# Exploring a minibinder's interface with a UPF0029 domain protein

The target is a UPF0029 domain-containing protein from Burkholderiaceae, and the sequence used here may be just one domain of it.

Target sequence: MRAYTDAIANAMQSAQRVERIAYTELAIEIDYSDETRVRHWLDQHGHTLAASAYGMKVGLVVRLPASTEASARNELRDLTHGRGVFRDVE

The binder is a 68-residue minibinder with three helices.

Starting design: SPQLRRRMRVLASWLRRGVEQGAYKSERELGRQFGKVVEQLKDEMDEDDERYFQELFERVLERFRALQ

A model of the two together, with the target as the first chain:
């Protein structure tokens, strides 16, 4: 009983460490013509759209693992053909 | 939360930029866009967050009125 319980606790603790993924929010302003493609990209990567605002362009706030931020920035820049403008945080 | 407050500032800055670029034809339209943004955040906001966001929007609204 005790050894079996300890093995389960260790496995759950390892899973708990994985669940503590640090998230960040990435803000990007894009042309309306790019919106569908960017939203599709978000869905494909399982990233969350935390908020949006619509004006002359589309503002999107994306929530994603902090470890993926650099690659996400590059992919979004390519996906929008350089038209996407990132908002620096702080 | 700090993340929520940063998100609010980004959203307000986008609304302000839209105001400055002429994206909104009336105060009513600007208010409608703000309402849509509030709906996206409402489940994360407490009373202090709501006040903070309202204060940010008041600056945007002042800018809009100044440009009329």
């Amino acid at each position: 009983m005790r050894a079996y319980t300890d093995a389960i606790a260790n496995a759950m603790q390892s899973a708990q460490r994985v669940e503590r993924i640090a998230y960040t929010e990435l803000a990007i302003e894009i042309d309306y013509s790019d919106e569908t493609r960017v939203r599709h990209w978000l869905d494909q990567h399982g990233h969350t759209l935390a908020a949006s605002a619509y004006g002359m362009k589309v503002g999107l706030v994306v929530r994603l693992p902090a470890s993926t931020e650099a690659s996400a920035r590059n992919e979004l820049r390519d996906l929008t053909h350089g038209r996407g403008v990132f908002r620096d945080v702080e | 939360s700090p993340q929520l407050r940063r998100r609010m500032r980004v959203l307000a800055s986008w609304l302000r930029r839209g105001v400055e670029q002429g994206a909104y034809k009336s105060e009513r339209e600007l208010g409608r866009q703000f309402g849509k943004v509030v709906e996206q955040l409402k489940d994360e906001m407490d009373e202090d967050d709501e006040r903070y966001f309202q204060e940010l929007f008041e600056r945007v609204l002042e800018r809009f009125r100044a440009l009329q």

The site lies mostly on the target's strands. Small and nonpolar residues, including Ala27, Ala51, Ala53, Gly59, Leu60 and Val61, offer a surface for packing. The target's Glu25, Glu29 and Arg87 add charge, and a loop presents Gly55 and Met56. The starting binder meets this site with its first two helices and the loop between them.

All structures and binding outcomes here are computed predictions, not measurements. Each candidate makes one or more replacements in the template, meaning the best design so far. We begin with the starting design as the template, and every replacement is in the binder.

## Ala23 to Met

Problem: True or false: with Ala23 to Met, the binder is predicted to bind less well than the template.

Solution: True, and by a wide margin, so the template stays. Ala23 sits in the binder's loop, resting against target Gly55 and Met56. With methionine, the binder has no reliable placement on the target. A plausible reading is that this close approach between loops has room for a methyl group but not a long side chain.

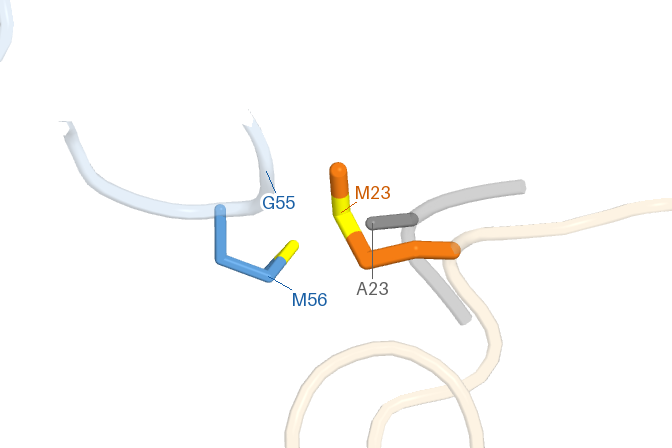
Ala23 to Met, with the old side chain in gray, the new one in orange, and target Gly55 and Met56 in blue. Here and below, any dashes link polar atoms that lie close in one sampled model; the description keeps to bonds found in a majority of the models.

## Ser13 to Lys

Problem: Can the Ser13 to Lys candidate out-bind the template in the predictions?

Solution: No, it falls far short and is set aside. Ser13, on the first helix, hydrogen-bonds to target Arg87. Lysine would put a positive charge near that arginine, and repulsion may be why no convincing complex emerges.

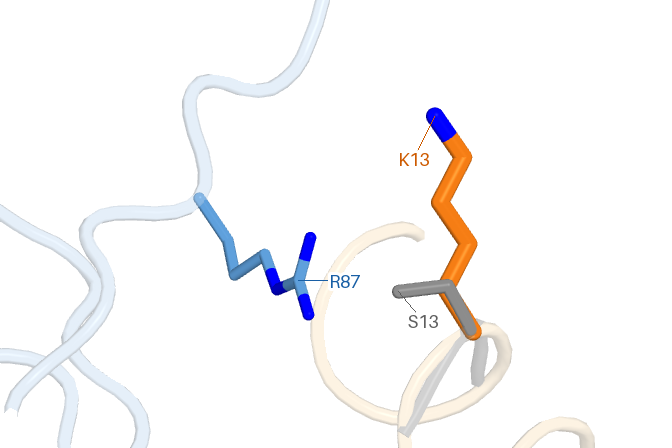
Ser13 to Lys, beside target Arg87.

## Gln3 to Met, Ser13 to Trp and Trp14 to Ala

Problem: Would skipping the candidate with Gln3 to Met, Ser13 to Trp and Trp14 to Ala mean missing a better predicted binder?

Solution: No, predicted binding declines sharply. On the template's first helix, Gln3 grazes target Tyr23, Thr24 and Glu25, and Ser13 bonds to Arg87. Binder Trp14 covers target Ala27, Ala53, Gly59, Leu60 and Val61. The candidate removes that large ring and adds one next door, pointing another way. Its position on the target is uncertain, and no single replacement can take the blame.

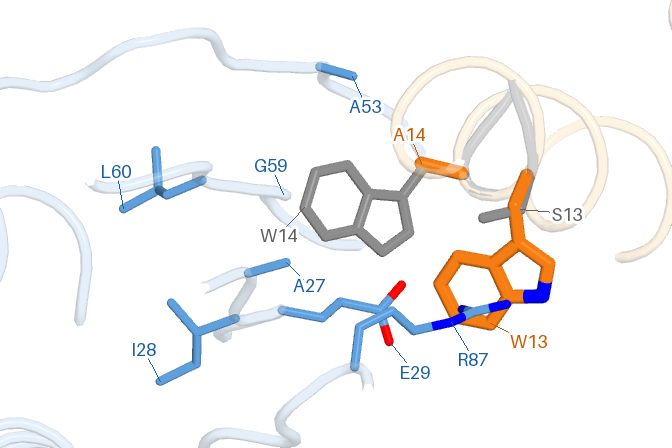
Trp14 to Ala and Ser13 to Trp, laid onto the template's pose, with target residues including Ala27, Ala53 and Arg87.

## Arg6 to His, Gln33 to Leu and Leu41 to Met

Problem: Do Arg6 to His, Gln33 to Leu and Leu41 to Met strengthen the binder's modelled hold on the target?

Solution: No, modelled binding gets weaker, and the template stands. Arg6, on the first helix, forms a salt bridge with target Glu90, which a mostly neutral histidine is poorly suited to keep. On the second helix, Gln33 brushes target Tyr54, and Leu41 brushes Ala50 and Ala51. The candidate docks differently, with none of its new residues in lasting contact.

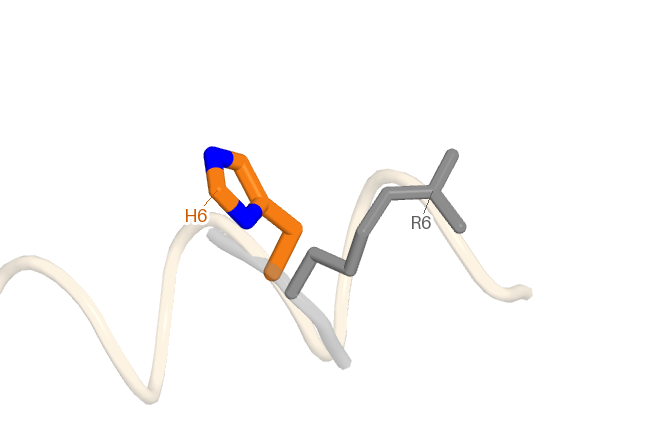
Arg6 to His, with the old binder laid onto the new pose and no target residue near enough to draw.

## Gln3 to Ala, Gln21 to Asp and Tyr24 to Phe

Problem: Consider Gln3 to Ala, Gln21 to Asp and Tyr24 to Phe. Do they raise, lower or preserve predicted binding?

Solution: They lower it greatly and are not kept. Gln3 only skims the target, but Gln21, late in the first helix, lies against target Met56. The loop residue Tyr24 rests on target Gly55 and hydrogen-bonds to the backbone of Tyr54. Phenylalanine lacks tyrosine's hydroxyl, while aspartate is shorter than glutamine and charged. Either difference could matter, but there is no dependable complex to inspect.

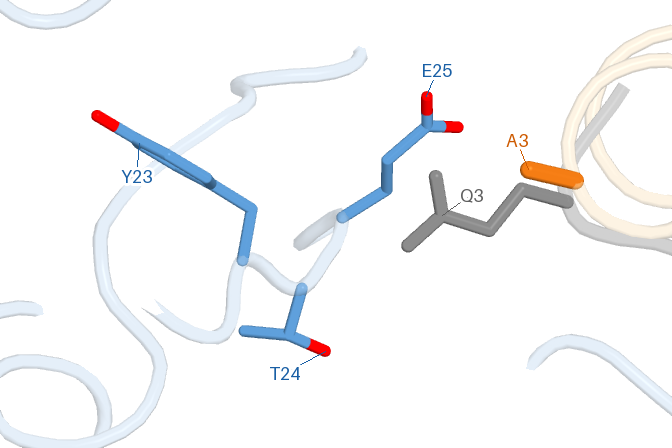
Gln3 to Ala, with target Tyr23, Thr24 and Glu25.

## Ala23 to Gly

Problem: Does Ala23 to Gly reduce the binder's predicted affinity?

Solution: Yes, it does, so alanine stays. Glycine gives up the packing against target Gly55 and Met56. Neighbouring Tyr24 also loses its hold on target Tyr54 and Gly55, and Ser13 loses its bond to Arg87, although binder Val10 gains contact with Ala27 and Val89. Glycine's flexibility may loosen a loop that alanine keeps in position.

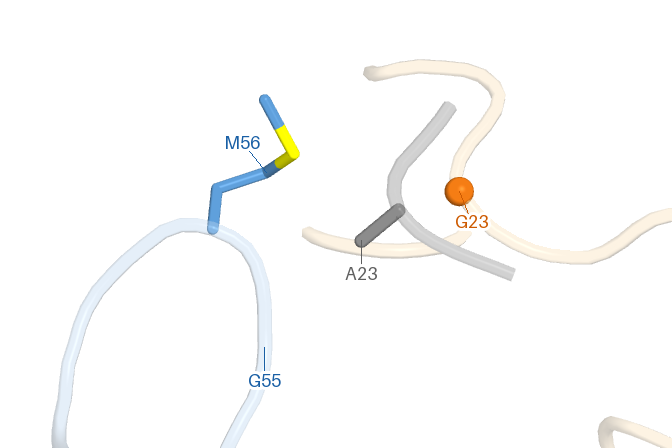
Ala23 to Gly, with target Gly55 and Met56.

## Leu11 to Met

Problem: True or false: with Leu11 to Met, computed binding is no longer as good as the template's.

Solution: True, it is far poorer, and leucine remains. Leu11, on the first helix, packs against target Ala51, whereas the methionine candidate cannot be placed with confidence. Both residues are hydrophobic, which suggests that leucine's branched shape matters too.

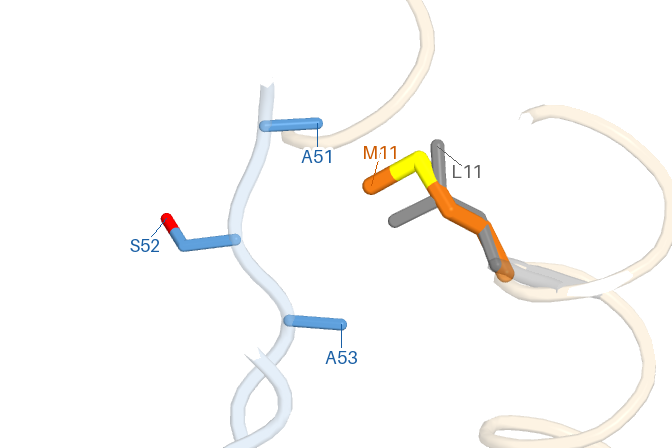
Leu11 to Met, with target Ala51, Ser52 and Ala53.

## Met8 to Ile, Trp14 to Met and Glu50 to Arg

Problem: Can a candidate with Met8 to Ile, Trp14 to Met and Glu50 to Arg beat the template's predicted binding?

Solution: No, it trails far behind. Met8 on the first helix and Glu50 on the third have no consistent target contact, while Trp14 spreads across the target's strands. Methionine trades that flat ring for a flexible chain, and the other replacements could disturb the binder's own fold. No trustworthy complex results, and the cause remains open.

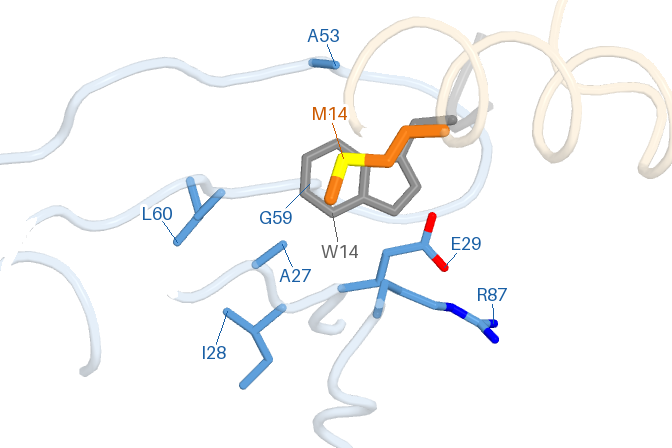
Trp14 to Met, with target residues including Ala27, Ala53, Gly59 and Leu60.

## Leu11 to Ile, Ala23 to Gly and Val37 to Asn

Problem: Suppose the candidate with Leu11 to Ile, Ala23 to Gly and Val37 to Asn is left off the panel. Is a better predicted binder missed?

Solution: No, expected binding declines. In the template, Leu11 meets target Ala51, Ala23 meets Gly55 and Met56, and Val37 on the second helix lightly touches Ser52 and Ala53. The candidate sits differently, and none of these positions holds a contact. Ala23 to Gly is unfavorable alone and may contribute, as may the polar asparagine.

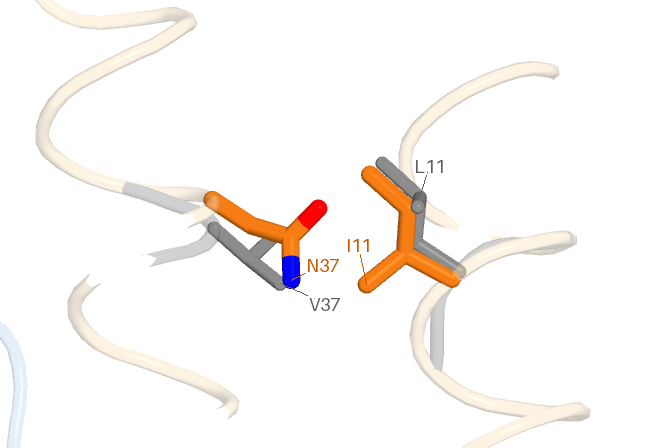
Leu11 to Ile and Val37 to Asn, with the old binder laid onto the new pose and no target residue within drawing range.

## Arg7 to Asp, Arg17 to Asn and Gln40 to Met

Problem: Do Arg7 to Asp, Arg17 to Asn and Gln40 to Met tighten the binder's predicted grip?

Solution: No, predicted binding weakens, so the template is unchanged. On the first helix, Arg7 forms a salt bridge with target Glu25 and lies along Ala50, Ala51 and Val61, while Arg17 pairs with Glu29. Gln40, on the second helix, hydrogen-bonds to target Ser52.

The replacements reverse one charge, remove another and take away Gln40's amide. The binder shifts, and the new residues find no steady partners. Lost polar pairing is a likely explanation, though each replacement's share is unknown.

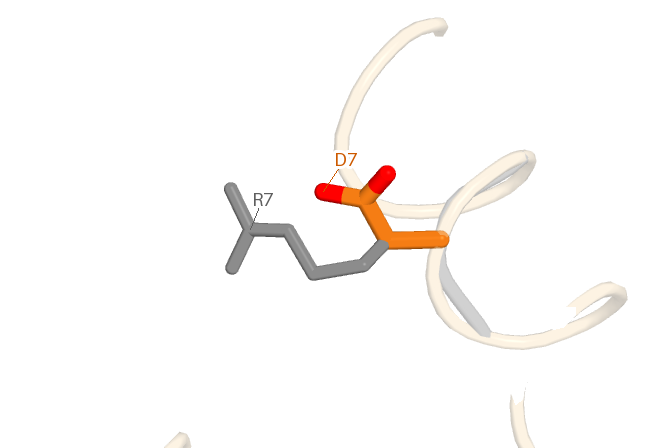
Arg7 to Asp, with the old binder laid onto the new pose and no target residue close enough to show.

## Trp14 to Ala

Problem: Consider Trp14 to Ala alone. Does it raise, lower or preserve computed binding?

Solution: It roughly preserves it, and a tie leaves the template in place. Alanine keeps none of tryptophan's packing on the target's strands, and the binder adopts a different pose. The contacts do not explain the tie. It does caution against blaming the earlier combined replacements on the loss of tryptophan alone.

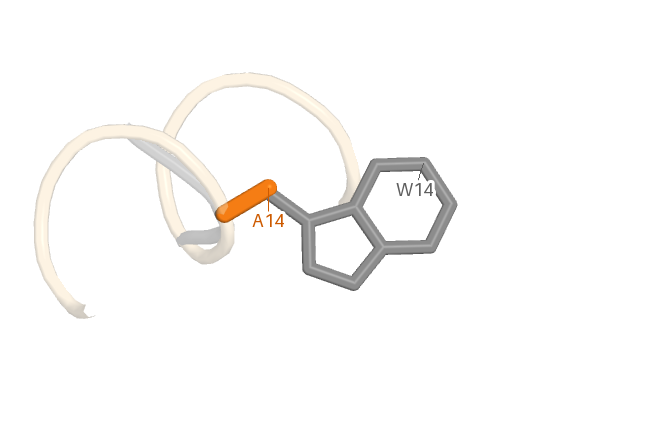
Trp14 to Ala, with the old binder laid onto the new pose and no target residue near enough to draw.

## Leu11 to Ile

Problem: Does Leu11 to Ile alone reduce the binder's expected affinity?

Solution: Yes, it does, and leucine is retained. Leucine's contact with target Ala51 gives way to an uncertain placement of the whole binder. Isoleucine is the same size but branches closer to the backbone. Together with the methionine result, this suggests that position 11 is sensitive to shape.

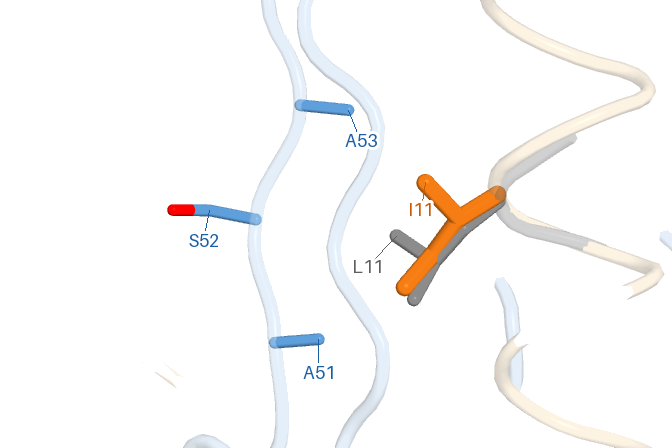
Leu11 to Ile, with target Ala51, Ser52 and Ala53.

## Ser13 to Gln, Trp14 to Phe and Tyr24 to Phe

Problem: True or false: with Ser13 to Gln, Trp14 to Phe and Tyr24 to Phe, predicted binding drops below the template's.

Solution: True, far below, so the set is discarded. Each replacement looks conservative, yet together they alter the partner of target Arg87, the ring over the strands and the residue bonded to target Tyr54's backbone. No reliable complex emerges. Tyr24 to Phe has now appeared in two poor candidates, which casts suspicion on it without isolating it.

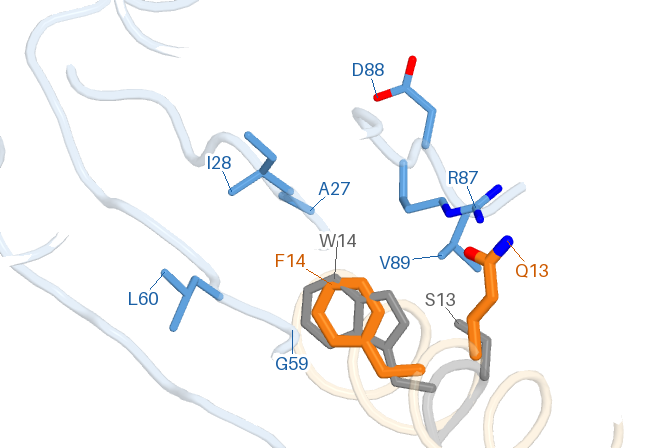
Trp14 to Phe and Ser13 to Gln, with target residues including Ala27, Leu60, Arg87 and Val89.

## Ala23 to Leu

Problem: Is the Ala23 to Leu candidate predicted to out-bind the template?

Solution: No, it falls short, and alanine stays. Alanine fits against target Gly55 and Met56, but leucine leaves the binder without a well-defined position. Since methionine and glycine also lose, this spot seems to suit a side chain that is present but small.

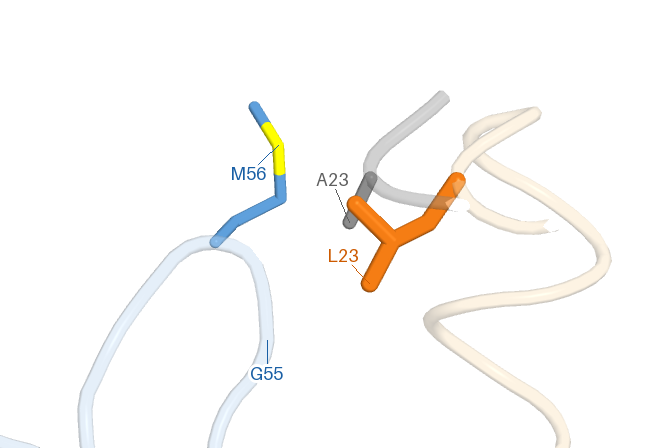
Ala23 to Leu, with target Gly55 and Met56.

## Trp14 to Phe, Arg17 to Phe and Tyr24 to Gly

Problem: Would passing over the combination of Trp14 to Phe, Arg17 to Phe and Tyr24 to Gly cost us a better predicted binder?

Solution: No, computed binding falls steeply. Besides shrinking the ring at position 14, the candidate removes the charge that pairs with target Glu29 and the tyrosine that engages Tyr54 and Gly55. It has no convincing docked arrangement, and any of these losses could contribute. The starting design is still the template.

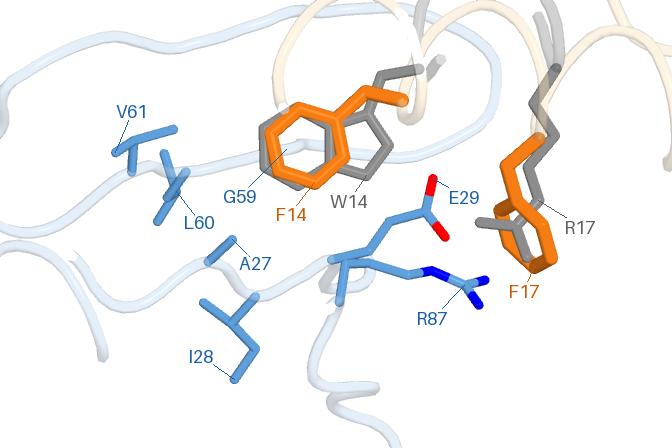
Trp14 to Phe and Arg17 to Phe, with target residues including Glu29, Gly59, Leu60 and Arg87.

## Trp14 to Phe, Arg32 to Ala and Asp46 to Ser

Problem: Do Trp14 to Phe, Arg32 to Ala and Asp46 to Ser strengthen the binder's modelled hold on the target?

Solution: Yes, modelled binding is far stronger, and this candidate becomes the template. Phe14 keeps tryptophan's contacts with target Ala53, Gly59 and Leu60, and trades Ala27 and Val61 for Glu29 and Arg87. Binder Val10 now covers target Ala27 and Val89, and binder Arg17 adds packing against Glu29. The contact between Arg7 and target Ala51 disappears, as does Ser13's bond to Arg87.

The smaller ring may let the first helix settle more snugly. However, Phe14 also appears in two much poorer candidates and is never tested alone. Position 32 on the second helix and position 46 in the following loop have no steady target contact before or after, but could act through the binder's fold or charge. The credit belongs to the set.

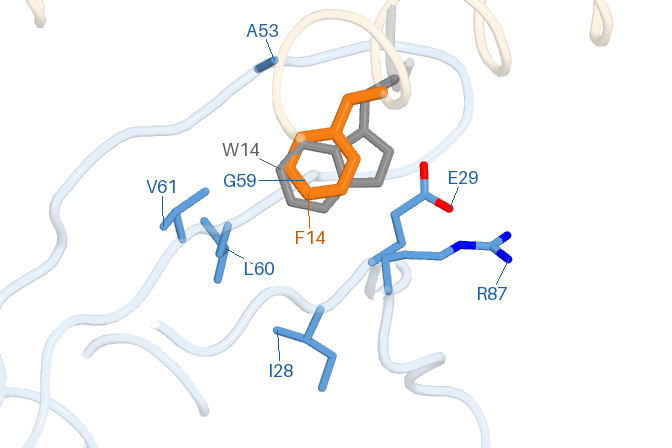
Trp14 to Phe, with target residues including Glu29, Ala53, Gly59, Leu60 and Arg87.

## Arg63 to Glu

Problem: Consider Arg63 to Glu in the new template. Does it raise, lower or preserve predicted binding?

Solution: It lowers it greatly, so arginine stays. Position 63 is on the third helix, and neither side chain has lasting contact with the target, yet the binder docks differently. Direct contacts do not explain this. The charge reversal might upset interactions within the binder.

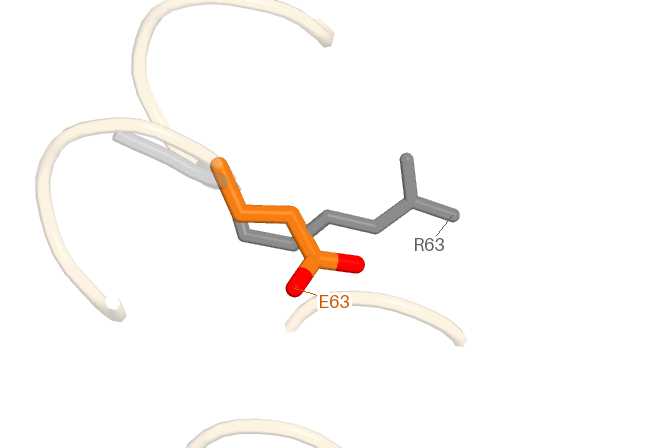
Arg63 to Glu, with the old binder laid onto the new pose and no target residue close enough to show.

## Gly35 to Arg

Problem: Does Gly35 to Arg reduce the binder's predicted affinity?

Solution: No, it raises it, and the replacement is carried forward. Neither glycine nor arginine at this second-helix position touches the target consistently, so any explanation is indirect. Arginine favors helices much more than glycine does, and it may steady the helix that presents binder Gln33, Val37 and Gln40.

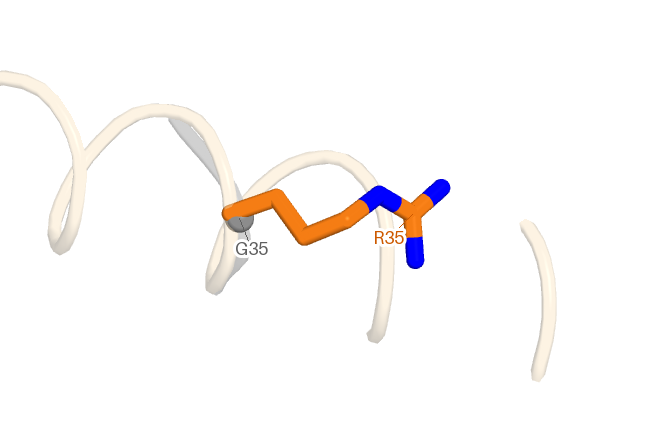
Gly35 to Arg, with no target residue near enough to draw.

## What this target wants from a binder

The best design carries Trp14 to Phe, Arg32 to Ala, Gly35 to Arg and Asp46 to Ser. It is predicted to bind far better than the start, with a confidently modelled interface.

Final design: SPQLRRRMRVLASFLRRGVEQGAYKSERELGAQFRKVVEQLKDEMSEDDERYFQELFERVLERFRALQ

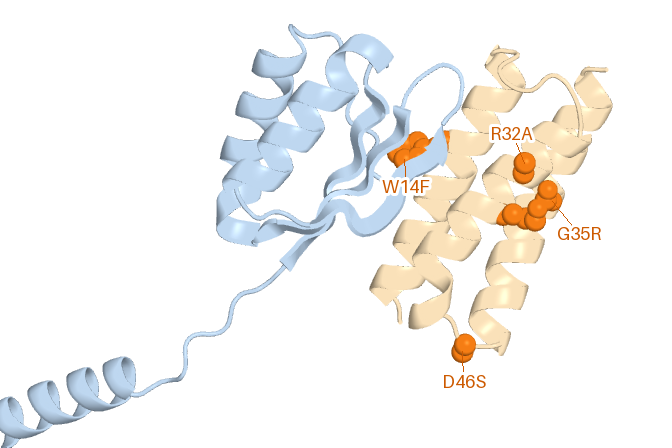
The final complex, with the target in pale blue, the binder in pale orange and side chains that differ from the start as orange spheres.

The predictions favor a first helix with a hydrophobic centre and arginines on either side. Binder Val10 covers target Ala27 and Val89, Leu11 meets Ala51, and the ring of Phe14 lies over Ala53, Gly59 and Leu60. Binder Arg7 and Arg17 form salt bridges with target Glu25 and Glu29, respectively.

Around the target's Gly55 and Met56, the favored binder offers Gln21, a small Ala23, and Tyr24, which hydrogen-bonds to the backbone of target Tyr54. From the second helix, Gln33 and Gln40 hydrogen-bond to target Tyr54 and Ser52, and Val37 packs against Ala53. Several of these roles rest on modelled contacts rather than single replacements.

The predictions argue against enlarging or removing the side chain at binder position 23, swapping Leu11 for methionine or isoleucine, and placing lysine at position 13 near target Arg87. Positions outside the interface count too: the predictions favor arginine over glycine at 35, and arginine over glutamate at 63.